# Designing a minibinder for a Steinernema ShKT domain-containing protein

The starting design is a helical minibinder of 68 residues that sits against a mostly helical surface of a ShKT domain-containing protein from Steinernema. All structures and outcomes here are computed, not measured.

Target sequence: MKISALYTVVVVSAIHHFCASERIDPLCDEYQRWEDEYKCGPKEYLIAYAKHYCYLFTEPDLVATFTPIGKKSVFCIRLCLLDRTQKYLSDKKAPFNATDCAELNRVEHVDFHPECYQECGFCKLQPTDVGAALFKRLSTAFCKKSN

Starting binder: MTEKQKLIELVKTGDLTEEELLEIIMKASGEDEDDVAEQLKEVAKDGKPTLEDLKNEAITTIYIKDFP

Folding the sequences together gives this model.
């Protein structure tokens, strides 16, 4: 087997996977690309919250504690939030000022997170599906409270 | 390895007792024994947590301990 031929195949395959992943697969690095453009700062929603927790829910040891239903719900939420954020930013001029960054944070927490958690069935999970502490914190924050 | 990663590995492989796992959950969550016991009933089939239930809850609690 020729080393240069193997290297070429591996490099070309990686390039194909990278291009396909960027266009199809939701990646938590998308929040970094948005931050590079809109420049809210490292302590604001896109980095300190969105990117951070997006990657947290890919940690193998954490995800291994979820049931299959819990895994599906969390994955659905990650995709839902990326889609909502993409649509929200699509008609906004960069960079953002402080008011724009605060509004993004507000809309994400008040509208997009509750909508995605509801849409992805998180609010109907059992505590065992993702663990009691995690379920309690996220459901308290983002699940609709009865009147 | 970070402090968090060392603790996760200890829980996964350290052959810890129920009491040791409970203490880890209490310290990571900042909650007292009664509150932790109530949470564990919620993840347990029939309200009695297994050793595996304790390990899973410990791992989850360690990961989220810094959540706002």
């Amino acid at each position: 087997m020729k080393i240069s031929a193997l290297y070429t195949v591996v490099v070309v395959s990686a390039i194909h996977h990278f291009c396909a992943s960027e266009r199809i697969d939701p990646l938590c690095d998308e929040y970094q690309r948005w931050e590079d453009e809109y420049k809210c700062g490292p302590k604001e929603y896109l980095i300190a919250y969105a990117k951070h927790y997006c990657y947290l829910f890919t940690e193998p040891d954490l995800v291994a504690t979820f049931t299959p239903i819990g895994k599906k719900s969390v994955f659905c939420i990650r995709l839902c939030l990326l889609d909502r954020t993409q649509k929200y930013l699509s008609d906004k001029k960069a960079p953002f000022n402080a008011t724009d960054c605060a509004e993004l944070n507000r809309v994400e927490h008040v509208d997009f997170h509750p909508e995605c958690y509801q849409e992805c069935g998180f609010c109907k999970l059992q505590p065992t599906d993702v663990g009691a502490a995690l379920f309690k914190r996220l459901s308290t924050a983002f699940c609709k409270k009865s009147n | 390895m970070t402090e968090k990663q060392k603790l996760i590995e200890l829980v996964k492989t350290g052959d810890l007792t129920e009491e040791e796992l409970l203490e880890i959950i209490m310290k990571a969550s900042g909650e007292d024994e009664d509150d932790v016991a109530e949470q564990l009933k919620e993840v347990a089939k029939d309200g009695k947590p297994t050793l595996e239930d304790l390990k899973n809850e410990a791992i989850t609690t360690i990961y989220i301990k810094d959540f706002p």

The binder's fourth helix supplies much of the interface. Its N56, I59, T60, Y63 and I64 cover a patch that includes target L56, L62, T65 and L134, while its E57 hydrogen-bonds to the target backbone. The first helix meets target D61, the third lies along target P127 to A132, and the tail reaches target Y53. Every swap below is in the binder.

1. Problem: Is the E57H candidate a stronger binder? Solution: No, it is predicted to be weaker. Binder E57 hydrogen-bonds to the backbone of target A132 and A133, and with histidine there is no reliable pose. The ring may be a poor substitute for a carboxylate that can accept several hydrogen bonds.

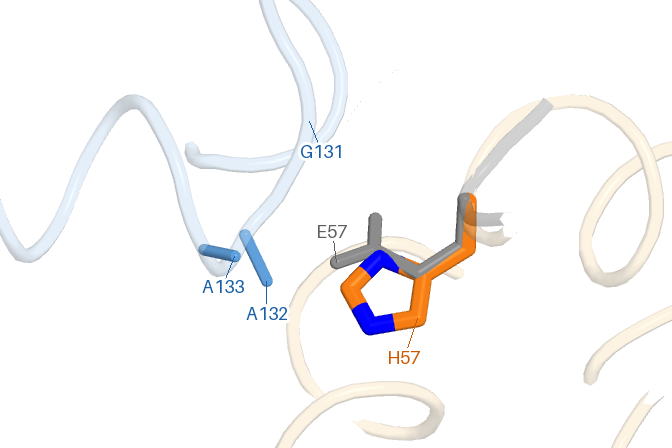
E57H overlaid on the earlier pose near target G131, A132 and A133, with the old side chain gray, the new one orange and the target blue. These views use one predicted model apiece and draw its polar contacts as dashes; only those that persist from model to model count as bonds in the text.

2. Problem: Tighter or looser binding after K12Q and I64V? Solution: Looser, the prediction says. Glutamine cannot keep binder K12's salt bridge to target D61, and valine offers less bulk than I64 against target A133 and L134. Either loss could matter, and the candidate's placement is uncertain.

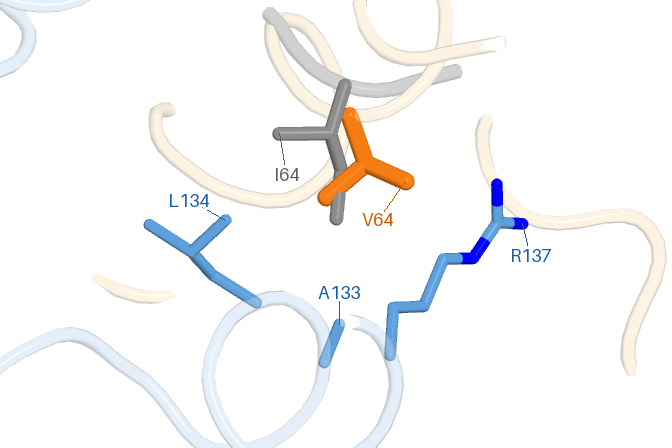
I64V overlaid on the earlier pose beside target A133, L134 and R137.

3. Problem: How does I59F compare with the running best? Solution: It is expected to underperform. Binder I59 rests on target T65, whereas the phenylalanine version finds no convincing fit. A rigid ring may be too bulky here. The starting design remains the running best.

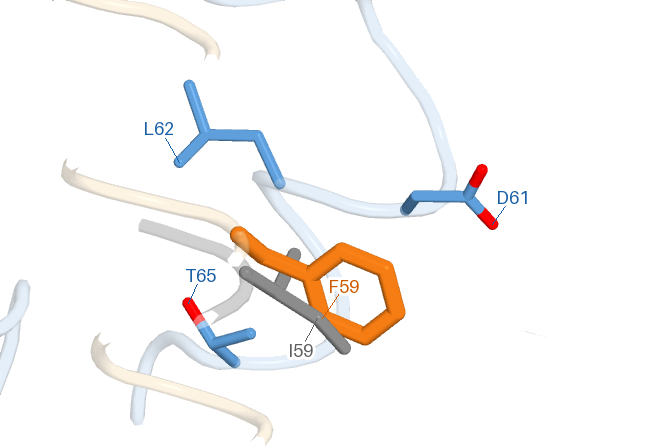
I59F beside target D61, L62 and T65.

4. Problem: Is the F67M candidate a stronger binder? Solution: Yes, it is predicted to be stronger and becomes the running best. In the tail, methionine keeps phenylalanine's contacts with target Y53, L56 and L134 and the backbone hydrogen bond to target R137, though it stops packing against that arginine. A flexible nonpolar chain may settle into this patch more easily.

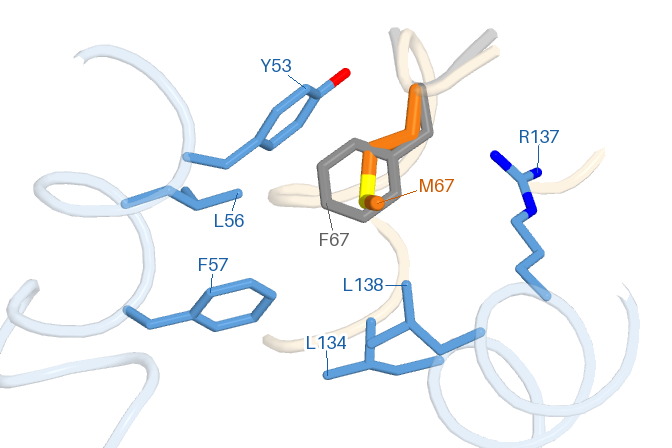
F67M among target Y53, L56, L134 and R137.

5. Problem: Tighter or looser after T50S, L51I, T60I and Y63F? Solution: Tighter, as modelled, and all four carry forward. Binder T60 now touches only target L62, and isoleucine adds target T65. Binder F63 keeps tyrosine's contacts with target L56, E59, D61 and L62. Binder positions 50 and 51 stay off the interface, and V43 loses target G131. A more hydrophobic fourth helix may help, but no single swap can claim the gain.

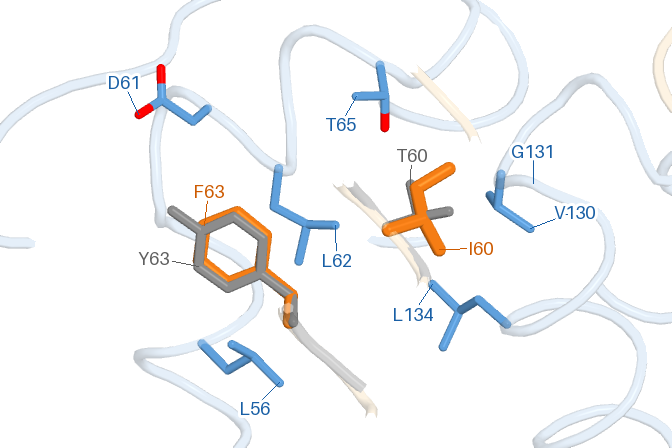
Y63F and T60I near target L56, D61, L62 and T65.

6. Problem: How does I62S fare against the running best? Solution: It is predicted to underperform badly. Neither residue at this fourth-helix position holds a target contact, and binder M67 even gains one with target L56, so the contacts do not explain the drop. Isoleucine may support the binder's own fold in a way that small, polar serine cannot.

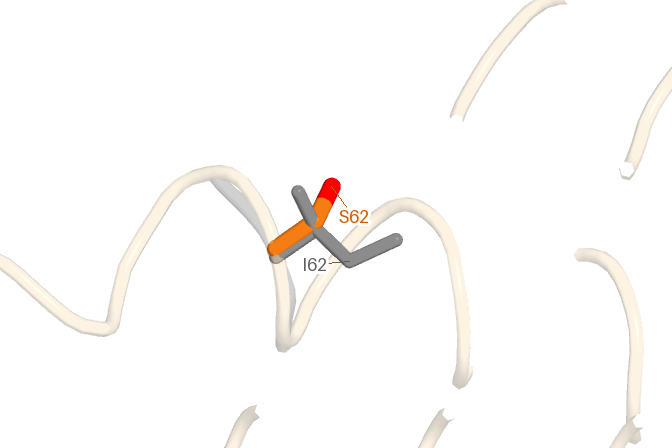
I62S, with no target residue close enough to draw.

7. Problem: Do I8L, V43D, I64T and D66S make a stronger binder? Solution: No, predicted binding is far weaker. Beforehand, binder I8 meets target D61, V43 meets target T128 and A132, I64 meets target A133 and L134, and D66 grazes target Y53. Afterward, no dependable pose emerges. Putting polar groups at two nonpolar contacts is a plausible cause.

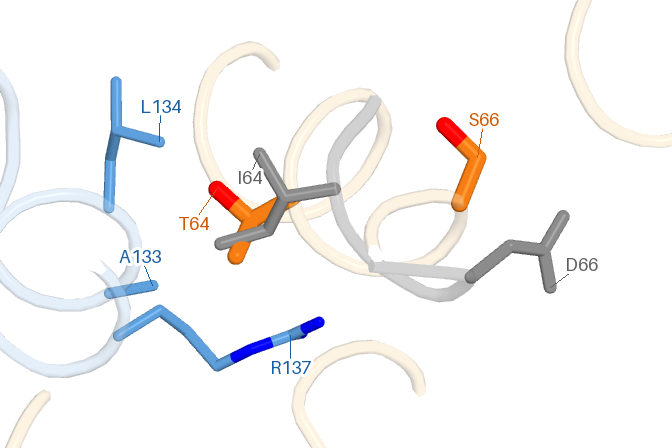
I64T and D66S near target A133, L134 and R137.

8. Problem: Tighter or looser after E42L and L54M? Solution: Tighter by prediction, so both join the running best. On the third helix, leucine lies against target P127 as glutamate does, and may better suit proline's nonpolar ring. Binder position 54 has no lasting target contact either way, though an indirect contribution is possible.

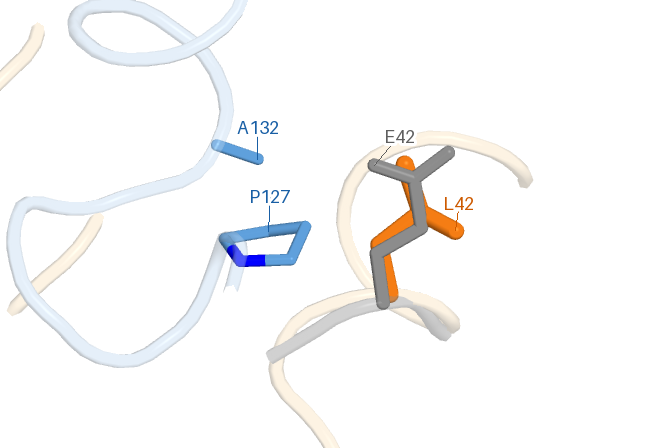
E42L beside target P127 and A132.

9. Problem: How do Q39F and I64Y compare with the running best? Solution: They are expected to do far worse. Binder Q39 lies on target A132 and A133, while I64 touches target A133 and L134 and makes a backbone hydrogen bond to target R137. The candidate cannot be placed with confidence, perhaps because one or both rings crowd the interface.

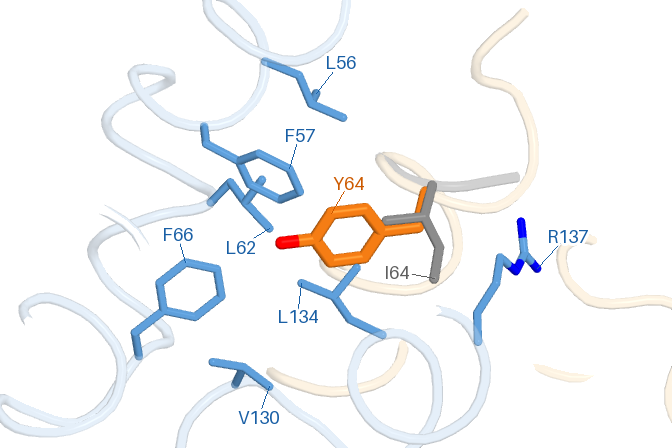
I64Y overlaid on the earlier pose among target L56, F57, L62 and L134.

10. Problem: Do Q39S, N56D, I59V and I60V make a stronger binder? Solution: No, it is predicted to bind about as well, and none is kept. Binder S39 only brushes target A132, but D56, V59 and V60 all retain target T65. Binder V60 adds target L134, and binder E31 gains a salt bridge to target K136. Gains and losses may cancel.

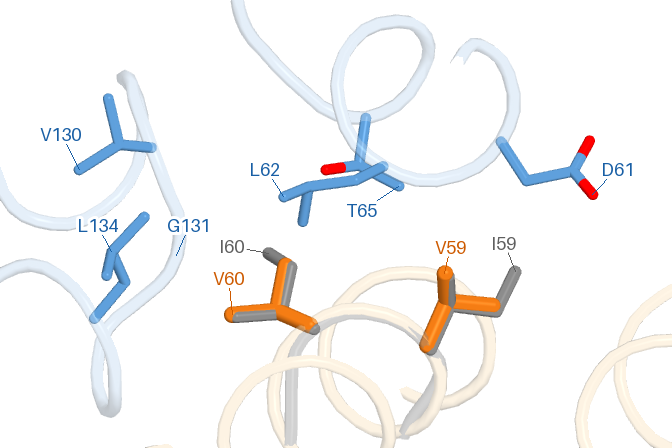
I60V and I59V near target L62, T65 and L134.

11. Problem: Tighter or looser after K27E and E52Q? Solution: Computed binding is tighter, and both carry forward. These positions, on the second and fourth helices, make no steady contact with the target before or after, and binder I64 loses its backbone hydrogen bond to target R137. The contacts leave this gain unexplained.

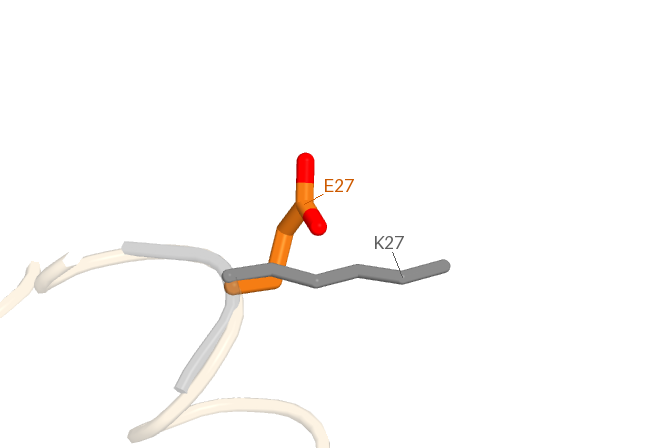
K27E, with no target residue within drawing range.

12. Problem: How do Q39L and I62S fare against the running best? Solution: They are predicted to fall far short. Leucine keeps glutamine's contacts with target A132 and A133, and target G131 trades binder V43 for I60. Binder S62 remains off the interface but is the likelier cause, given its large cost alone.

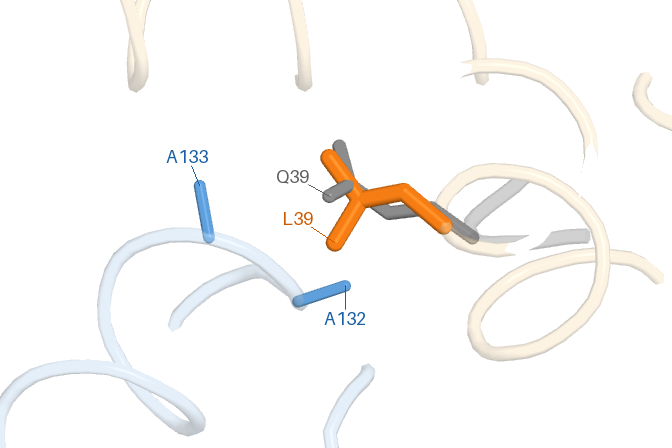
Q39L beside target A132 and A133.

13. Problem: Is the E57L candidate a stronger binder? Solution: No, it is modelled as far weaker. Binder E57 nestles against target G131 and A132 and hydrogen-bonds to the backbone of target A132 and A133. Leucine's side chain cannot make those bonds, and no trustworthy pose results. Together with E57H, this suggests that the site prefers a carboxylate.

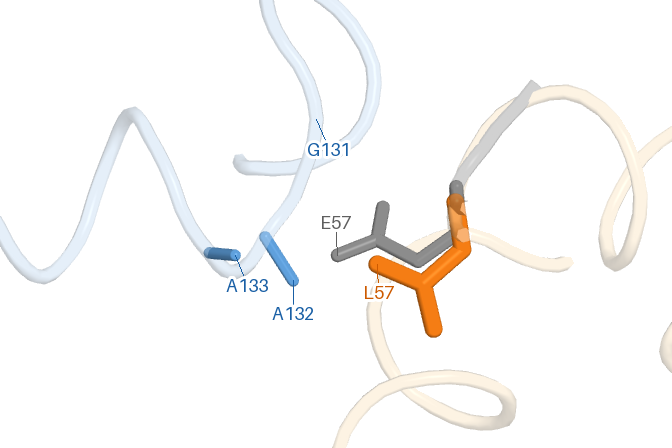
E57L overlaid on the earlier pose near target G131, A132 and A133.

14. Problem: Tighter or looser after M67D? Solution: Looser, by prediction. Aspartate keeps target Y53 but gives up target L56 and L134, instead hydrogen-bonding to target H52. New backbone hydrogen bonds also link the binder to target R137 and Y53. These polar gains apparently fail to repay the lost nonpolar packing.

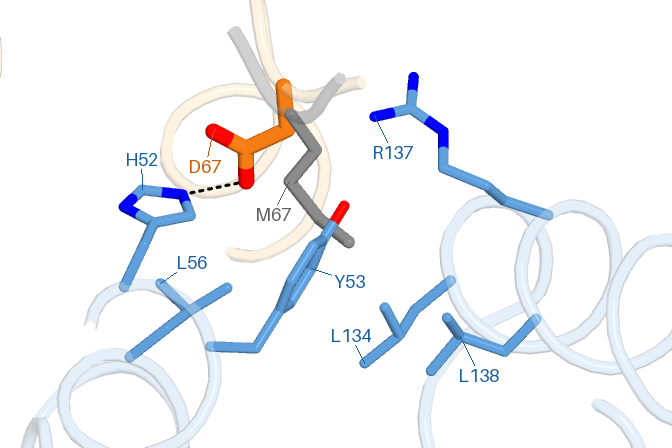
M67D among target H52, Y53, L56, L134 and R137.

15. Problem: How do T61I and I62S compare with the running best? Solution: They are expected to underperform by a wide margin. Binder T61 skims target A133 and isoleucine makes fuller contact, while position 62 still holds none. Any benefit at position 61 may be masked by the cost of serine next door.

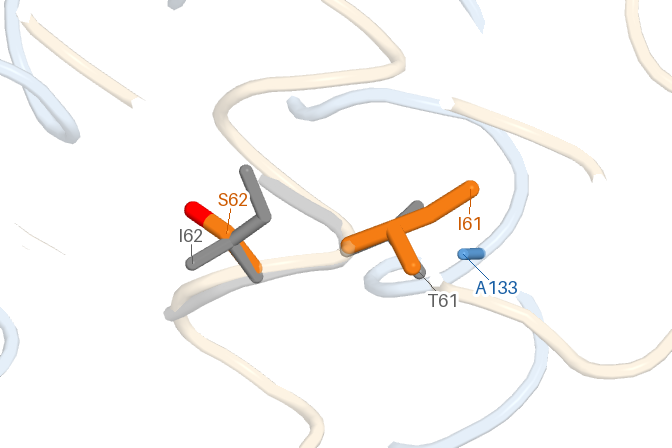
T61I and I62S with target A133.

16. Problem: Do V43L, F63I, I64F and P68V make a stronger binder? Solution: No, it is predicted to be weaker. Binder F64 leaves target A133 and adds target Y53, L56, F57 and L62. However, binder L43 loses target G131, I63 loses target E59 and D61, and V68 loses target Y49 and hardly reaches Y53. Binder M67 also loses target L56 and L134, so the new ring may compete with it for space.

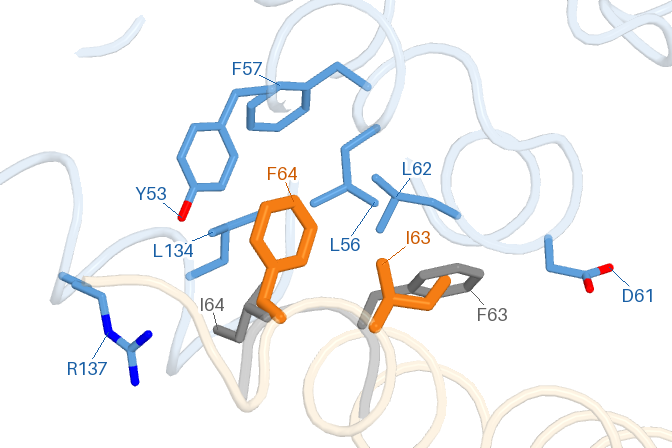
I64F and F63I among target Y53, L56, F57, L62 and L134.

17. Problem: Tighter or looser after E57I and I60L? Solution: Far looser, as computed. Isoleucine removes the carboxylate that bonds to target A132 and A133, and leucine reshapes the side chain facing target L62 and T65. The pose becomes uncertain. Earlier swaps point to binder position 57, although I60L may contribute.

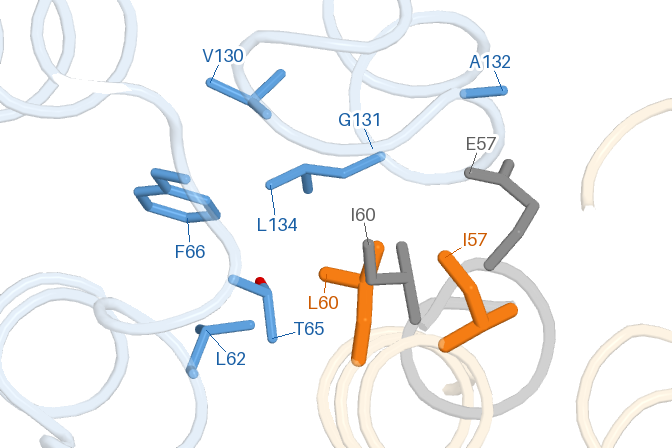
I60L and E57I near target L62, T65, G131 and A132.

18. Problem: How does M67E fare against the running best? Solution: It is predicted to underperform. Like aspartate, glutamate hydrogen-bonds to target H52 and brings backbone bonds to target R137 and Y53, but abandons target L56 and L134. The extra length does not restore that packing, which suggests that charge is the difficulty.

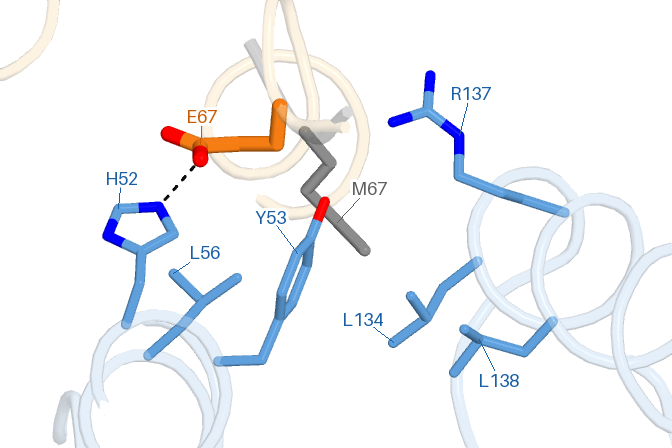
M67E among target H52, Y53, L56, L134 and R137.

The overall best is candidate 11, predicted to bind far better than the start. It carries K27E, E42L, T50S, L51I, E52Q, L54M, T60I, Y63F and F67M.

Final binder: MTEKQKLIELVKTGDLTEEELLEIIMEASGEDEDDVAEQLKLVAKDGKPSIQDMKNEAIITIFIKDMP

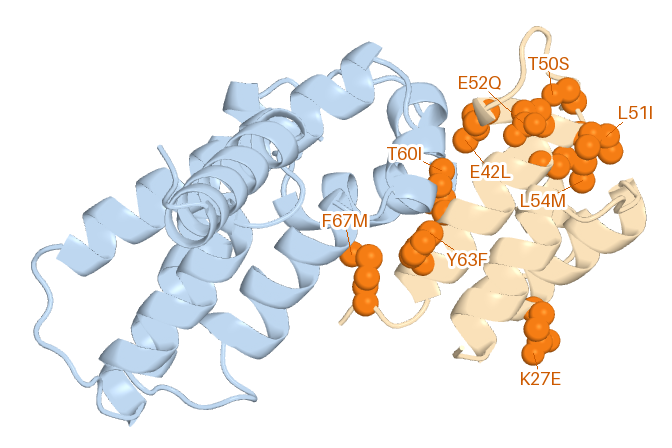
The final complex, with the target pale blue, the binder pale orange and side chains that differ from the start as orange spheres.

The predictions favor a nonpolar face on the binder's fourth helix and tail. Binder I59 and I60 cover target T65, I60 and F63 cover target L62, I64 meets target A133 and L134, and flexible M67 spans target Y53, L56 and L134. Alongside them, binder L42 and V43 rest on target P127 and T128. Two polar contacts flank this face: binder E57 bonds to the backbone of target A132 and A133, and binder K12 pairs with target D61, though K12 is never tested alone.

The predictions also favor keeping isoleucine at binder position 62, despite its lack of target contact. They argue against replacing E57, placing an acid at 67 or putting phenylalanine at 59. Less certainly, since the evidence comes from combined swaps, they discourage a charge at 43 and smaller or aromatic side chains at 64.